# Reading the mutations in a minibinder against phosphoglycerate mutase

The target is the 2,3-diphosphoglycerate-dependent phosphoglycerate mutase from Bacillales, possibly a single domain of it.

Target sequence: MMRIYLTRHGQTEWNIENRMQGWKDSALTPEGINNAISLGNSLKNIEFNAIYTSTSSRAVNTAKLLSSQSNTSLILNPNLREINMGAWEGKTHEEIKKAYPAQYKNFWENPIYYEPDGGETLEQFVDRVVSVFNTIISTHQEGNILIVTHAIFLKALLMHVKGESITNLWDPPFIHGTSLTVLEIKDENYTIQLEGDTTHLNTPVTTQ

Starting sequence of the 73-residue minibinder: QLPKISLKQFKDLVKRYASLRGEIMRLEEKGDKESLAEAARLQKEWDKAEKILLAYPKRDSEYFKNFIAKDQQ

The binder meets the site with two helices. The first lies across the target's Asp25–Ala27 loop and the helix bearing Pro30, Ile33 and Ile37, and also reaches target Glu13. The second mainly faces the target helix that carries Asn61, Lys64, Leu65 and Ser68.

All structures and effects on binding here are computed predictions, with no laboratory measurement behind them. Each design is made from the best one so far, called the parent sequence, and compared with it.

## E50R

Binder Glu50, on the second helix, forms a salt bridge with target Lys64. With arginine in its place, binding is expected to fall far below that of the parent sequence. The binder can no longer be placed reliably, probably because two positive charges now meet where opposite charges were paired. Glu50 stays.

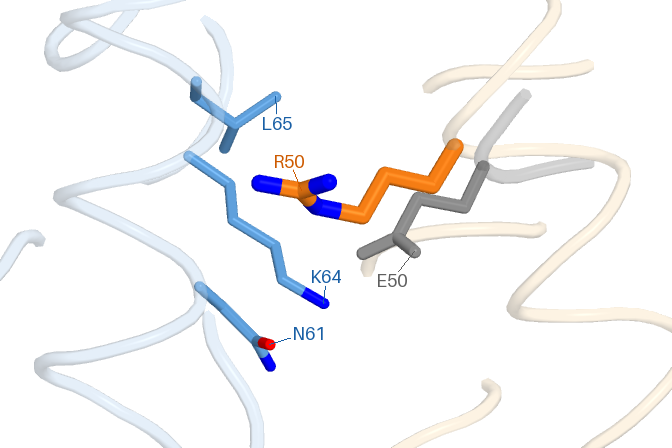
E50R is overlaid on the parent's pose, with the old side chain in gray, the new one in orange, and target Asn61, Lys64 and Leu65 in blue. Throughout, dashed lines are the polar contacts of just the one model drawn; the text follows the consensus of the predictions, so the two can differ.

## R21L

On the first helix, leucine replaces binder Arg21, which rests against target Ala27. The predicted effect on binding is strongly detrimental. No dependable arrangement emerges, which may mean that this spot needs a polar group that leucine lacks. The mutation is dropped.

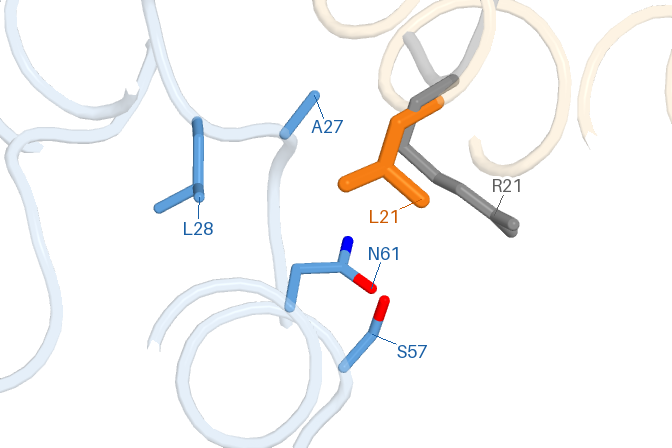
R21L is laid onto the parent's pose beside target Ala27, Leu28, Ser57 and Asn61.

## R21H

The same binder arginine, next to target Ala27, now becomes histidine. Of the parent sequence and this design, the better predicted binder is the new design, so R21H is carried forward.

The pose shifts, and His21 keeps the Ala27 contact while forming hydrogen bonds to target Ser57 and Asn61. Its compact ring likely presents nitrogen atoms at a suitable distance from these polar side chains.

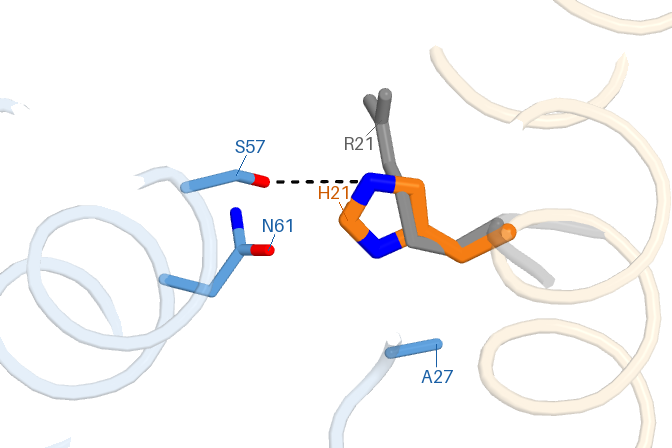
R21H is shown with target Ala27, Ser57 and Asn61.

## N66L

Binder Asn66, on the second helix, has no lasting contact with the target. Swap in leucine and the design is predicted to bind much like the parent sequence. The pose moves, but leucine also finds no steady partner, which may be why so little changes. Asn66 is retained.

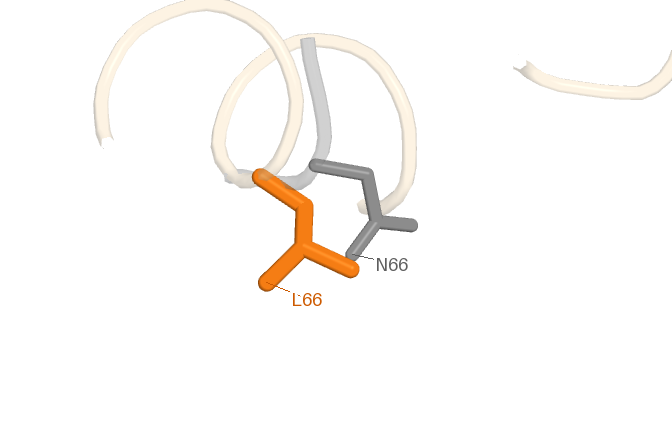
N66L is shown with no target residue near enough to draw.

## Y17T, H21I and F64E

This design changes binder Tyr17, which touches target Ile33, and binder His21, which contacts target Ala27, Ser57 and Asn61. It also replaces Phe64 on the binder's second helix, which grazes target Ile37, Asn41 and Val205.

Binding is expected to decrease sharply, and the parent sequence stands. The binder's position becomes uncertain. Isoleucine cannot make histidine's side-chain hydrogen bonds, and the other mutations remove aromatic surface, but the loss cannot be assigned to any one of them.

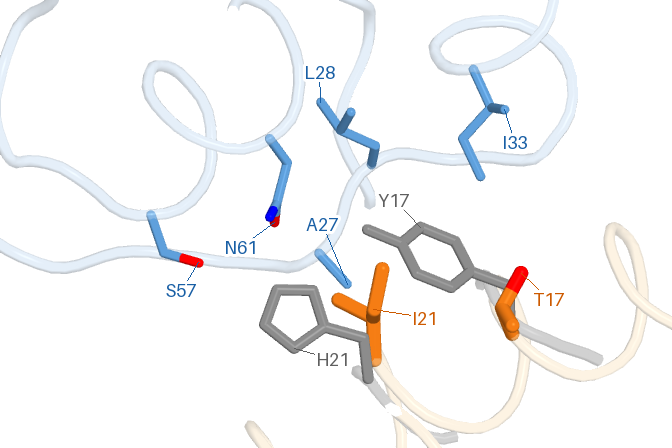
H21I and Y17T are overlaid on the parent's pose near target Ala27, Leu28, Ile33, Ser57 and Asn61.

## E50K

Lysine replaces binder Glu50, the salt-bridge partner of target Lys64. The computed effect on binding is severely unfavorable, and the mutation is set aside. As with arginine, no trustworthy pose results, consistent with repulsion between like charges.

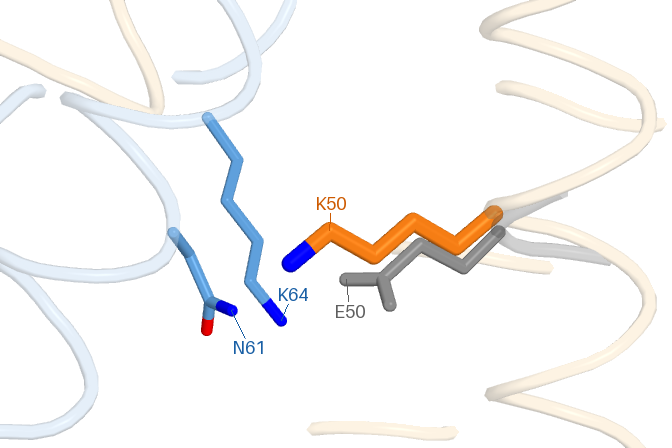
E50K is laid onto the parent's pose beside target Asn61 and Lys64.

## F10I, L54S and A69N

In the binder's first helix, Phe10 lies against target Ile37. In its second, Leu54 covers target Lys64, Leu65 and Ser68, while binder Ala69 has no steady partner. Between the parent sequence and the triple mutant, the prediction favors the parent by a wide margin.

The new contacts cannot be read with confidence. Shrinking Phe10 and making position 54 small and polar plausibly weakens hydrophobic packing, although this design does not separate the effects.

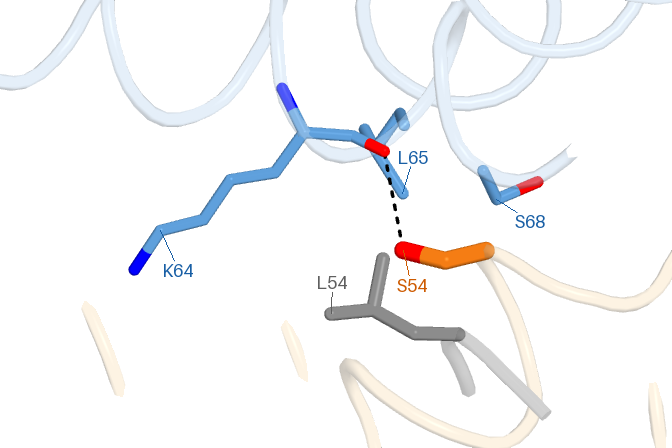
L54S is shown with target Lys64, Leu65 and Ser68.

## E50L, K58R and K65Q

These mutations all fall on the second helix. Binder Glu50 pairs with target Lys64, binder Lys58 touches target Ser68 and Gln69 and hydrogen-bonds to the Ser68 backbone, and binder Lys65 makes no stable contact.

Swap in all three and the binder is predicted to end up far weaker, so none is kept. It has no well-defined placement. Loss of the salt bridge is a reasonable suspect, given the earlier mutations at position 50, but the other changes may contribute.

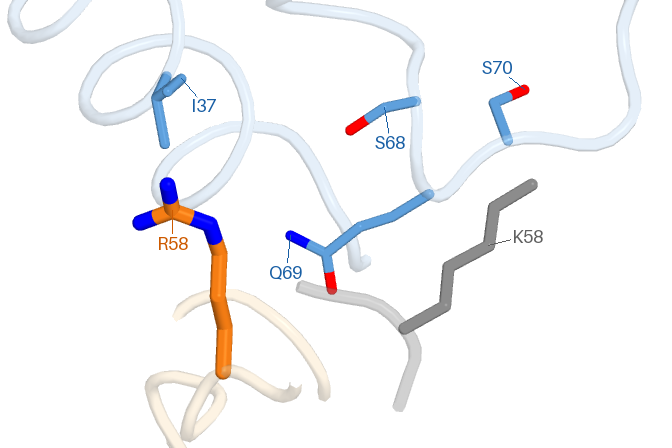
K58R is overlaid on the parent's pose with target Ile37, Ser68, Gln69 and Ser70.

## E50D

Aspartate keeps the charge that binder Glu50 offers target Lys64, on a side chain one carbon shorter. Binding is expected to decrease relative to the parent sequence, though less than with a charge reversal.

The pose shifts, and Asp50 holds no steady contact. The salt bridge appears to depend on reach as well as charge, and glutamate stays.

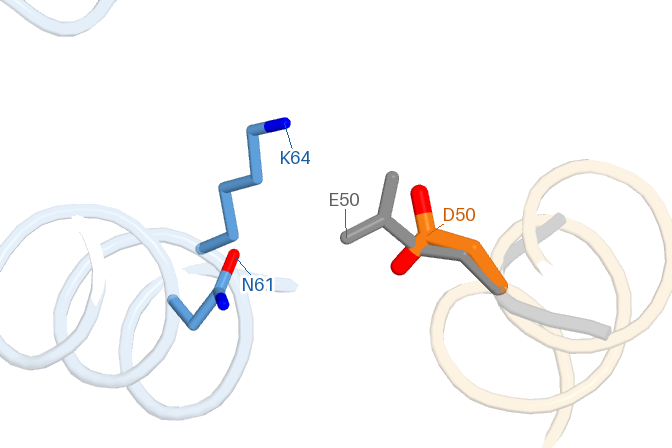
E50D is shown with target Asn61 and Lys64.

## F10W

Binder Phe10, which leans on target Ile37, becomes the larger tryptophan. The predicted effect on binding is about neutral, and the parent sequence is unchanged.

In a shifted pose, Trp10 keeps the Ile37 contact and adds a hydrogen bond to target Asn34. That bond brings no evident gain, perhaps because it only replaces bonds to water.

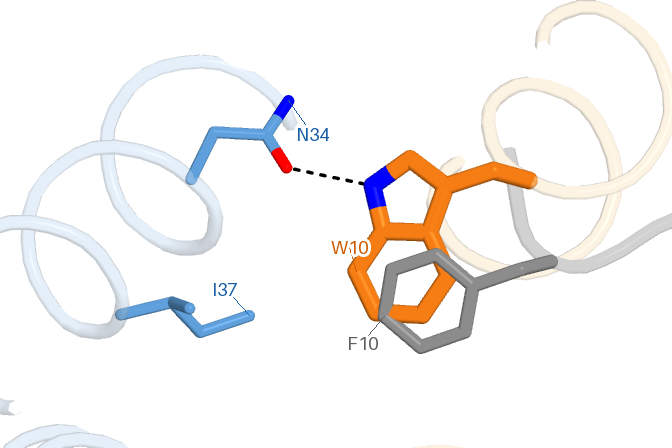
F10W is shown with target Asn34 and Ile37.

## H21V

Valine replaces binder His21, which touches target Ala27 and hydrogen-bonds to target Ser57 and Asn61. Of the two sequences, the parent is by far the better predicted binder and is kept.

The valine design cannot be positioned reliably. Together with leucine, and with isoleucine in combination, it suggests that a purely hydrocarbon side chain suits this partly polar spot poorly.

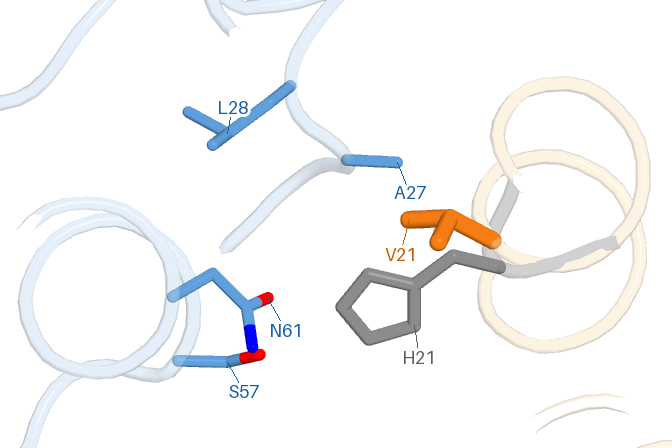
H21V is laid onto the parent's pose near target Ala27, Leu28, Ser57 and Asn61.

## M25N

Binder Met25, on the first helix, stretches along the target loop of Asp25, Ser26 and Ala27. Put asparagine there and predicted binding becomes much weaker, so methionine remains. The pose is left in doubt. A short, polar side chain probably cannot cover the loop as the long, flexible methionine does.

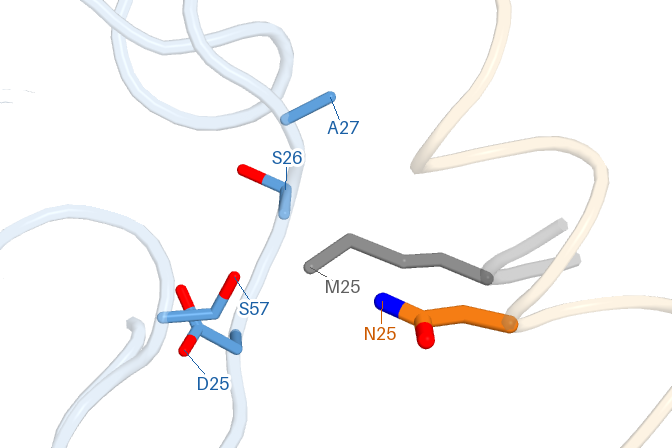
M25N is overlaid on the parent's pose with target Asp25, Ser26, Ala27 and Ser57.

## P57I, K65A and F67E

Along the second helix, binder Pro57 touches target Gln69, binder Lys65 has no consistent partner, and binder Phe67 rests on target Asn34. With all three mutated, binding is expected to increase greatly, and this design becomes the parent sequence.

The pose shifts. Binder Ile57 settles against target Ile37 and Ser68, binder Ala65 meets target Asn41, and binder Glu67 makes no lasting contact. Target Gln69 gains a hydrogen bond from binder Ser61 and loses touch with binder Lys58. Replacing proline may regularize the helix while adding hydrophobic contact, but the credit belongs to the group.

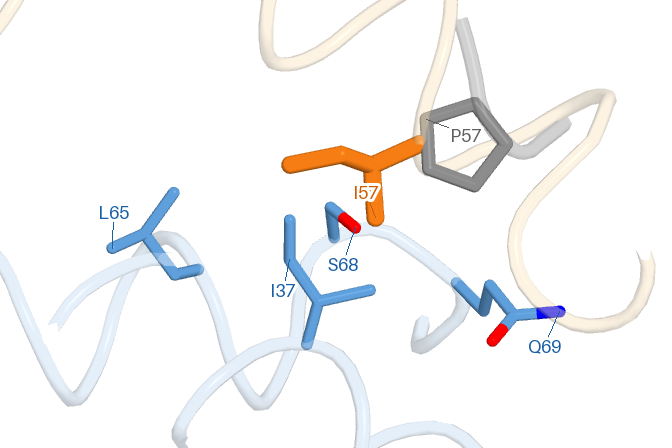
P57I is shown with target Ile37, Leu65, Ser68 and Gln69.

## A18W

On the first helix, tryptophan replaces binder Ala18, which sits against target Pro30. The modelled effect on binding is highly detrimental, and alanine is retained.

The binder adopts a different pose, with Trp18 against target Ile37. The close approach to Pro30 likely leaves no room for so large a ring.

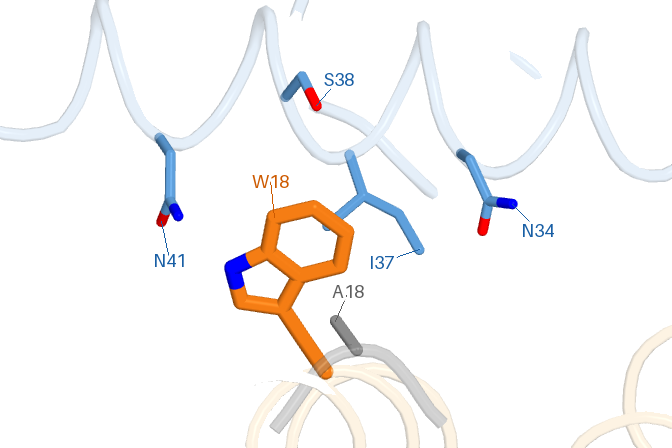
A18W is shown with the old binder laid onto the new pose, beside target Asn34, Ile37, Ser38 and Asn41.

## S61G

Binder Ser61, the second-helix residue that hydrogen-bonds to target Gln69, becomes glycine. Between this design and the parent sequence, the stronger predicted binder is the new design, and S61G is carried forward.

Gly61 only brushes target Ile37, Asn41 and Gln69, and the hydrogen bond is gone. These contacts do not explain the gain.

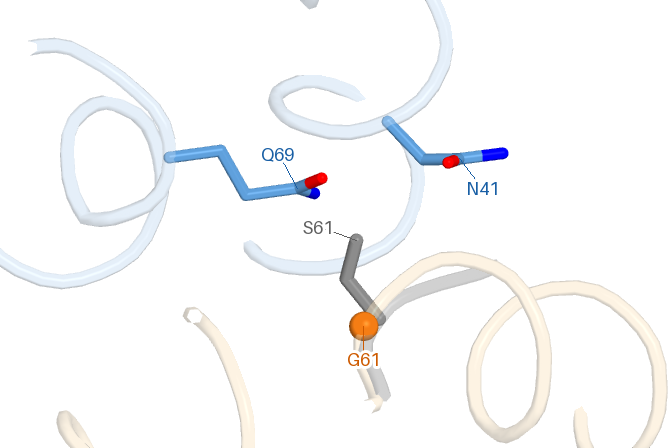
S61G is shown with target Asn41 and Gln69.

## K58Q

Binder Lys58, on the second helix, now lies against target Ser68. Swap in glutamine and the design is expected to bind about as well as the parent sequence. Gln58 keeps the same contact, suggesting that it does not require a positive charge. Lys58 stays.

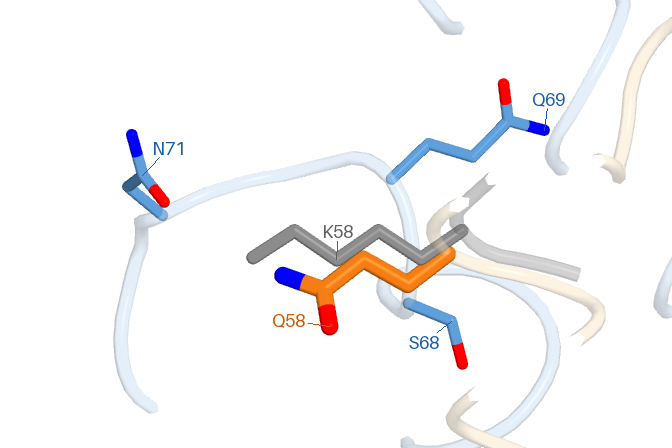
K58Q is shown with target Ser68, Gln69 and Asn71.

## The resulting design

The best design overall carries R21H, P57I, S61G, K65A and F67E. It is predicted to bind far better than the start, and its interface is modelled with confidence.

Final sequence: QLPKISLKQFKDLVKRYASLHGEIMRLEEKGDKESLAEAARLQKEWDKAEKILLAYIKRDGEYFANEIAKDQQ

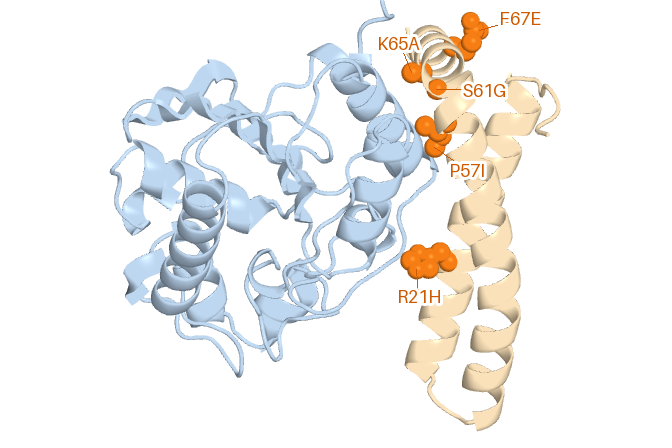
The whole final complex is shown with the target in pale blue, the binder in pale orange, and side chains that differ from the start as orange spheres.

## What this target wants from a binder

On the binder's first helix, the predictions favor a small residue at 18 against target Pro30 and a long methionine at 25 along the target's Asp25–Ala27 loop. Position 21 does best with histidine, likely for its compact polar ring, although the final model retains only its Ala27 contact, without the earlier hydrogen bonds. At binder position 10, phenylalanine and tryptophan serve about equally against target Ile37.

On the second helix, they favor glutamate at 50, with both the charge and the length to pair with target Lys64. They also favor binder Ile57, Ala65 and Glu67 as a set, and Gly61 in that background. Position 58 accepts lysine or glutamine.

Other contacts in the final model are never tested alone. Binder Val14 and Tyr17 cover target Ile33, binder Trp46 meets target Asn61, and binder Leu53 and Leu54 cover target Leu65. Binder Arg26 and Glu62 form salt bridges with target Glu13 and Lys44, respectively.

The predictions argue against a positive or shortened side chain at binder position 50, an aliphatic one at 21, a bulky one at 18 and a short polar one at 25.